A surface rich in lysine and arginine, interrupted by aromatic rings and polar amides, poses a mixed chemical problem: a binder must accommodate charge, cover nonpolar patches and satisfy hydrogen bonds all at once. The site here belonged to a type II toxin-antitoxin system RelE/ParE family toxin from Frigoriflavimonas asaccharolytica, and the binder was an antibody Fv.

Target: MVGKITFTSRFIQQLDYLQQALYQEKYFSSIENVDVYIDKIYDYIEENIEKPTVRKNNQAKFKKHGKKYLKYKANQRTTWYIFFDDKDGKFLVNYIINNHSHTFSELL

Starting antibody: VH: QVQLVETGGGLVQPGGSLRLSCEASEINFSDDYMTWVRQAPGKGLEWVSLILPDGKTYLSDSLKGRFTVSRDNSKNTMNLEMNSLRAGDTAVYYCARESYDGDIPMDVWGQGTTVTVSS VL: AIQLTQSPSSLSASVGDRVTITCQATHDVLDILNWYQQKPGKAPKLLIYDADILHTGVPSRFSGSGFGTTFTFTISSLQPEDIATYFCHQPYMFRDIFGPGTKVEIK

Predicted complex (target, then binder):
């Protein structure tokens, strides 16, 4: 399974931006905790992207980001939505948003 | 099994103060988000406050300056300090927890404690 | 700030009827919308979370759907014990928003 997943430059840039925002806001007590937070997002994708419970993306405004998505609950109030496509057992991860990014940017 | 119990409700005059407590038994809420929700007689549910495991608090805008929420994770308790009480604060007050393990919204609620503000 | 509305505000139906309640949000909340049941004199009880996930122990006659701003809650075959007020709920930022509730009665 590992090595079947490709992350687009857009997706990587989004997580790099999140990482920098978390460092700048000093959201965590240490820089290592920010890196762990970001690593958990990647780990979740690797552990879950092949599961049959992934969701079809039927939403017009997100359709360009992939036909499927994963939900990652980072905590009780923050859920990340990770959009991807798959073909022939390979996965292309395109885009990430959280449940706050439609009204506010939230660093949780 | 009931896991949360609210205490401290009662009859109080306008302008008075009251302290509510929420105590967990048979569950540990030290990692959970904890919430106060109130319901006036015959009315809907109204959010009062949220308190995070580290003690960071959020209150309804209309209650800021009058109510304070706190928690003691070593005792599995959460408290609501209510000051300058008004007739509009008359309600059943519920505590609820948001599950850390399942990231499930408020899935455990207490039975509620009644606060009556009247002259 | 985000607001939730519900329709209808009340309804009366026969045992066995299909009951549908709608919740409308002023902002796109993706699928982060929950449904609670409150029987008279009781604390609220979680039925459905994240639009369509049935909480453990909730009968399969309850279901939900929706994404974005419009959400639907359905009881496929109304039972006498389903007499209650039903609330939609959204954890918005660091606070909770409740719909005004829909009172369900048996005629």

Every structure and binding outcome below came from computation, not experiment. Antibody residues carry H: or L: for the heavy or light chain and are numbered sequentially along each; residues without a prefix are the target's. Each step mutated the parent sequence, meaning the best design so far, and was compared with it.

Step 1 introduced H:S99F+L:D50S, and the variant was predicted to associate far less readily than the parent. H:S99 in CDR-H3 had only grazed Q76, whereas L:D50 in CDR-L2 had formed salt bridges with K71 and K73. Serine cannot supply that charge, a plausible cost, but the complex could not be modelled reliably and the added phenylalanine may also have mattered.

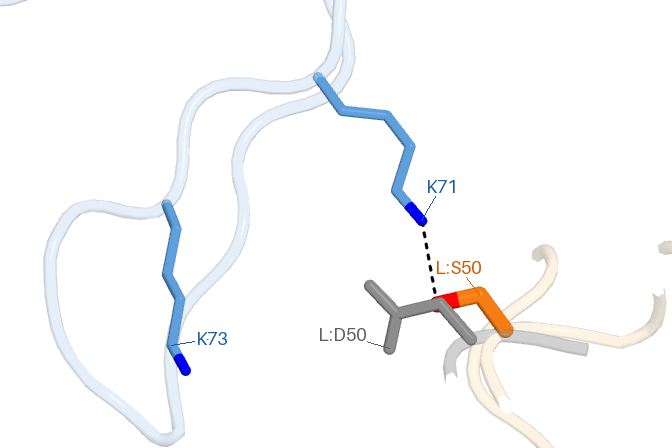
L:D50S beside K71 and K73, with the old side chain gray, the new one orange and target residues blue. Only one of the repeated predictions is pictured each time, with dashes for its possible hydrogen bonds; some don't hold up in repeat predictions, and the text doesn't count them.

In step 2, with L:I32L+L:D50T, the modelled hold on the target was weaker. L:I32 in CDR-L1 had rested against Y81 and N99. No dependable pose emerged to show how leucine fitted, though the acid facing K71 and K73 was again missing.

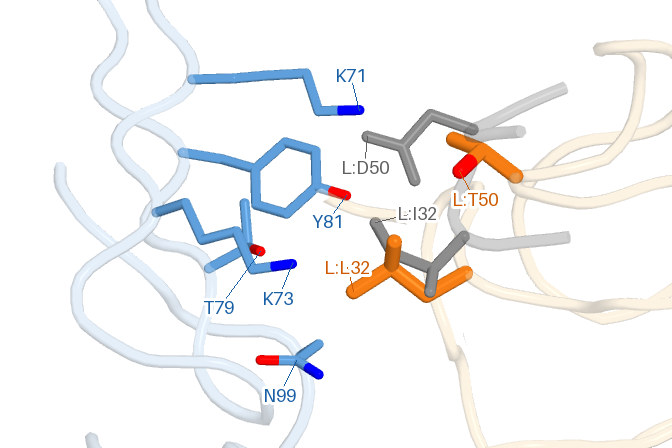
L:I32L+L:D50T with K71, K73, T79, Y81 and N99.

In step 3, H:Y100R+L:F94Y likely won on predicted binding and became the parent. In CDR-H3, a tyrosine that scarcely reached Q76 gave way to an arginine that lay against it and hydrogen-bonded to the A74 backbone. The CDR-L3 ring at L:94 moved from L108 to R77, and H:D103 gained contact with N75 and Q76. Closer coverage of this loop may have helped.

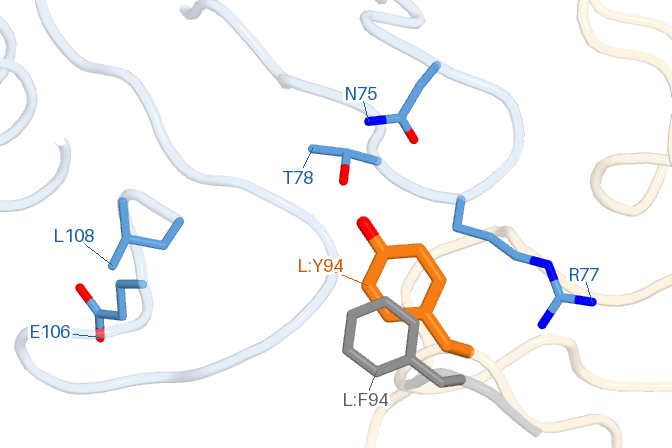
L:F94Y with N75, R77, T78, E106 and L108.

Step 4, L:I53W+L:D96E, gave a variant expected to associate far less readily. L:I53 in CDR-L2 had brushed R55, and L:D96 in CDR-L3 had paired with R77. Glutamate keeps the charge but reaches farther, while tryptophan adds considerable bulk. Without a trustworthy pose, the cause stayed unresolved.

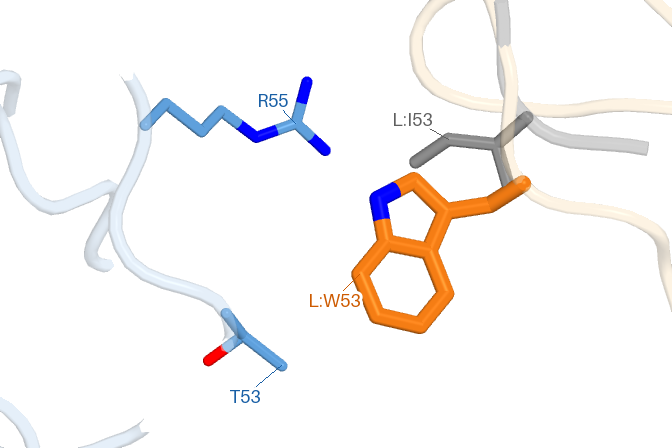
L:I53W with T53 and R55.

With L:L30F+L:Y92G in step 5, the computed hold was stronger, and both mutations were carried forward. L:F30 kept leucine's contacts with F62, Y81, I97 and N99 and added N98, suggesting that the broad ring filled this partly aromatic patch better. In CDR-L3, L:Y92 had hardly touched N99 and H100, whereas glycine made a backbone hydrogen bond to R77. H:L50 also gained contact with R77 and framework L:F67 with Y81, although L:Y94 left R77.

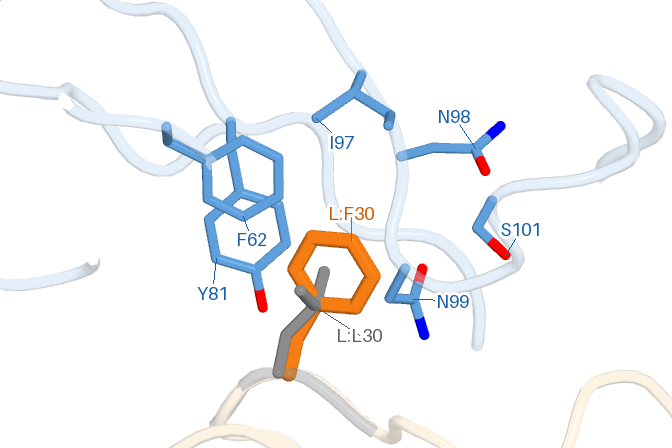
L:L30F with F62, Y81, I97, N98, N99 and S101.

In step 6, H:L52F+H:R100Y likely tied on predicted binding, so the parent stayed. Neither residue at H:52 in CDR-H2 engaged the target steadily. H:R100 was by now only skimming A74, N75 and Q76, and tyrosine skimmed Q76. The arginine therefore seemed dispensable in this background.

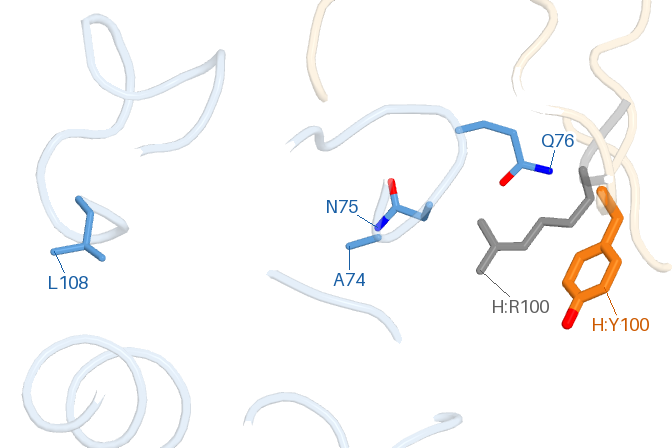
H:R100Y with A74, N75, Q76 and L108.

Step 7, L:F30L+L:M93L, was predicted to make association less favorable. Leucine at L:30 gave up N98, and L:F67 lost Y81. In CDR-L3, L:L93 kept methionine's contact with H100, added a backbone hydrogen bond there and reached E106, L107 and L108. Those additions apparently did not make up for thinner packing around the aromatic patch.

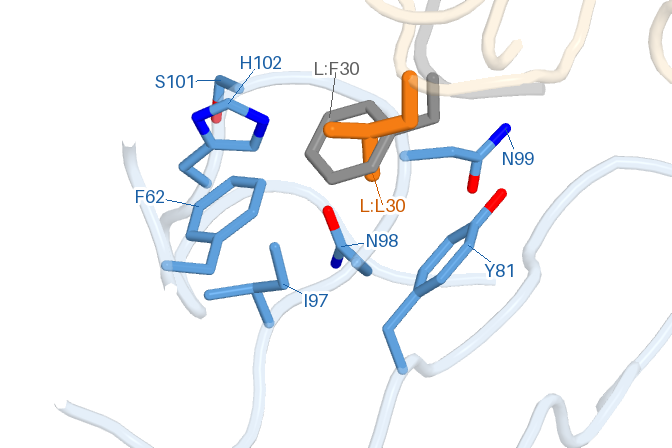
L:F30L with F62, Y81, I97, N98, N99 and H102.

In step 8, H:D31E+L:D96R left the modelled hold far weaker. H:31 in CDR-H1 merely lost a marginal touch on Q76. L:D96R, however, replaced a salt bridge to R77 with a like charge that hardly met the target, and H:E98 and H:L50 lost R77 too. Repulsion was the likeliest explanation.

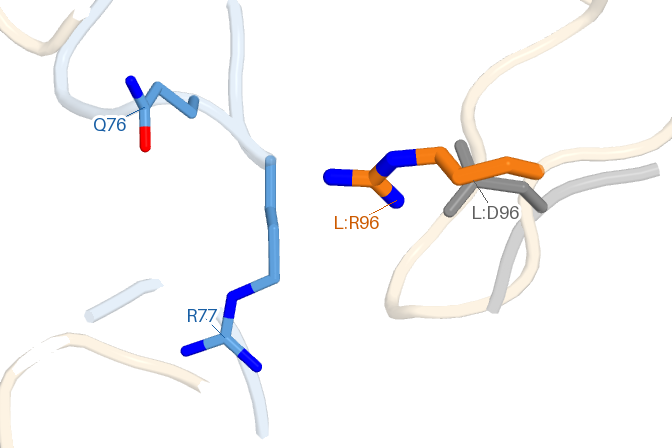
L:D96R with Q76 and R77.

In step 9, H:L52F+H:S99R came out about level on predicted binding and was not kept. H:F52 again found no steady partner. H:R99 and H:G102 gained backbone hydrogen bonds to Q76, and the contacts did not explain why these brought no benefit.

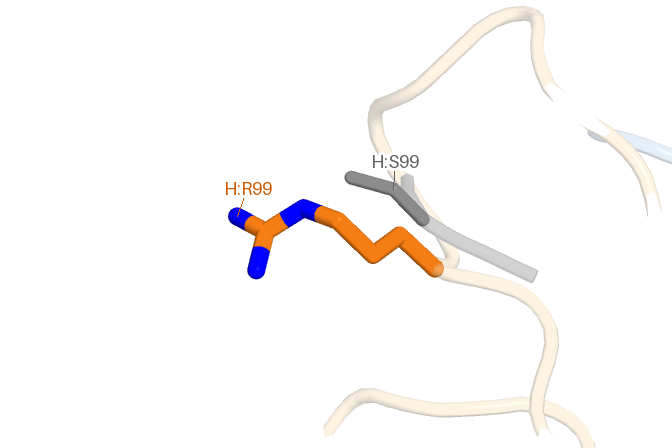
H:S99R, with no target residue near enough to be drawn.

Step 10, H:Y58R+L:D31T, produced a variant expected to associate less readily. H:58 in CDR-H2 had no stable target contact either way. L:D31 in CDR-L1 had bridged R55 and K71 while hydrogen-bonding to Y81. Threonine still bonded to Y81 but lost the salt bridges, suggesting that polarity alone could not replace charge. L:R95 also lost its backbone bond to R77.

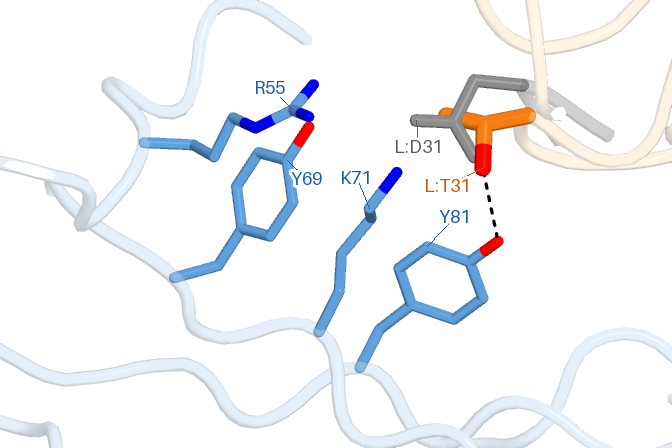
L:D31T with R55, Y69, K71 and Y81.

With L:G92W+L:M93H in step 11, the computed hold was weaker. Tryptophan lay against N99 and H100, and histidine added a hydrogen bond to H100. However, the backbone bonds from L:92 and L:R95 to R77 disappeared, as did the L:F30 contact with N98. L:P91 and L:Y94 picked up R77, so the bulky ring may have pushed CDR-L3 into a less favorable arrangement.

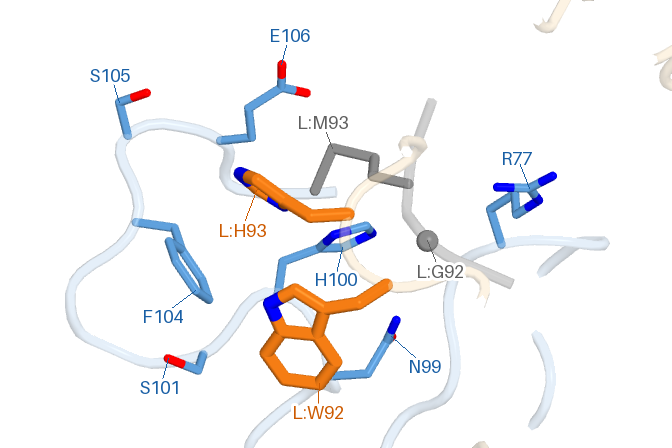
L:G92W+L:M93H with R77, N99, H100, S101, F104 and E106.

In step 12, H:E98A+L:G92E likely won on predicted binding and became the parent. Alanine in CDR-H3 surrendered a salt bridge to R77 but nestled against Q76, while H:G102 and H:I104 gained backbone hydrogen bonds to Q76. L:E92 preserved the backbone bond to R77, so glycine was not essential there. The smaller H:98 may have let its loop settle closer, and L:E92 may have restored nearby negative charge, but neither was tested alone.

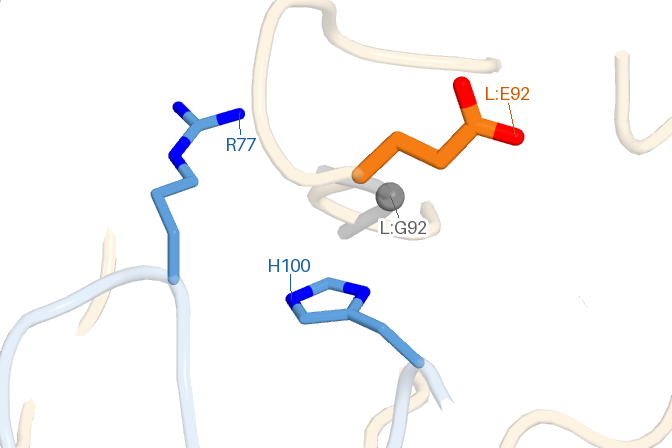
L:G92E with R77 and H100.

Step 13, L:F30I+L:P91V, was predicted to make association less favorable. Isoleucine retained Y81 and I97 but lost F62, N98 and N99. Valine in CDR-L3 touched R77 as proline had, although H:L50 lost that contact. As in step 7, an aliphatic side chain seemed a poor substitute for the ring at L:30.

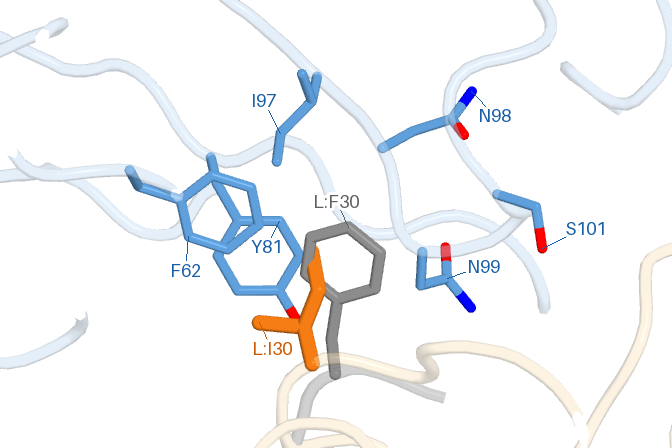
L:F30I with F62, Y81, I97, N98 and N99.

In step 14, H:I104S+L:I32Q made the modelled hold far weaker. H:I104 had bonded to Q76 through its backbone, and L:I32 had sat against T79 and N99. Making both polar may have removed supporting hydrophobic packing, but no reliable pose was available to confirm this.

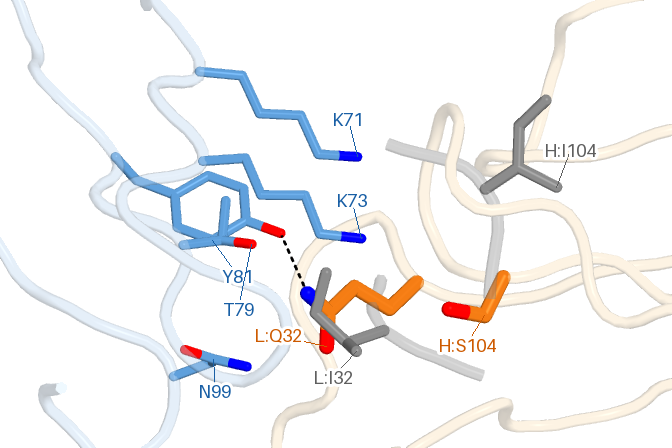
L:I32Q+H:I104S with K71, K73, T79, Y81 and N99.

In step 15, H:R100F+L:I53E likely tied on predicted binding, leaving the parent in place. H:R100 no longer had a steady contact, and phenylalanine only grazed Q76. L:E53 turned a faint touch on R55 into a salt bridge, perhaps adding little because L:D31 already paired with that arginine.

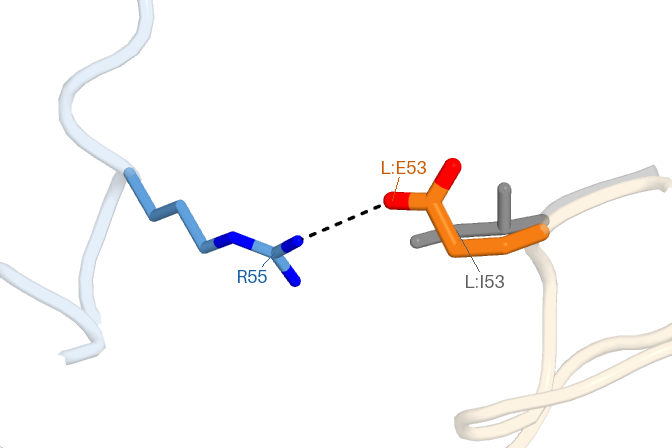
L:I53E beside R55.

The best design was the step 12 variant, carrying H:E98A, H:Y100R, L:L30F, L:Y92E and L:F94Y relative to the start. It was predicted to bind far better than the starting antibody, with a confidently modelled interface.

Best design: VH: QVQLVETGGGLVQPGGSLRLSCEASEINFSDDYMTWVRQAPGKGLEWVSLILPDGKTYLSDSLKGRFTVSRDNSKNTMNLEMNSLRAGDTAVYYCARASRDGDIPMDVWGQGTTVTVSS VL: AIQLTQSPSSLSASVGDRVTITCQATHDVFDILNWYQQKPGKAPKLLIYDADILHTGVPSRFSGSGFGTTFTFTISSLQPEDIATYFCHQPEMYRDIFGPGTKVEIK

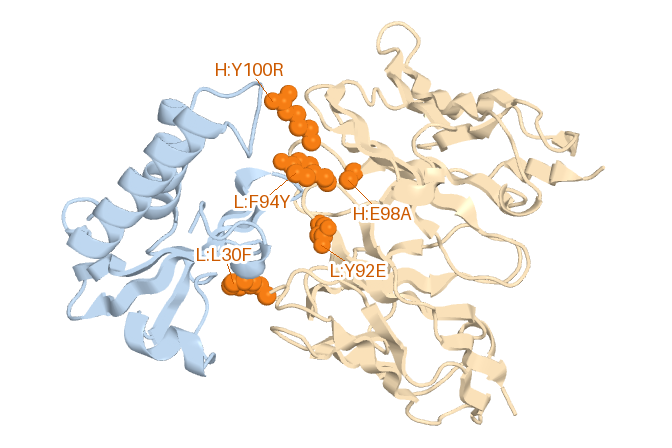
The whole final complex, with the target pale blue, the binder pale orange and side chains that differ from the start as orange spheres.

Because mutations came in pairs, the lessons for single positions remained inferences. The predictions favored short acidic side chains facing the basic residues: L:D31 against R55 and K71, L:D50 against K71 and K73, and L:D96 against R77. They favored phenylalanine at L:30 over the patch formed by F62, Y81 and I97, with isoleucine retained at L:32 and H:104. Around Q76 and R77, they favored backbone hydrogen bonds from both CDR3 loops, with a small residue at H:98 and glycine or glutamate at L:92.

They disfavored neutralizing or reversing those key acids, shrinking L:30, making the two isoleucines polar and placing a large ring at L:92. Changes at H:52 and H:100 in the later parents made little computed difference, and extra contacts were no guarantee of better predicted binding.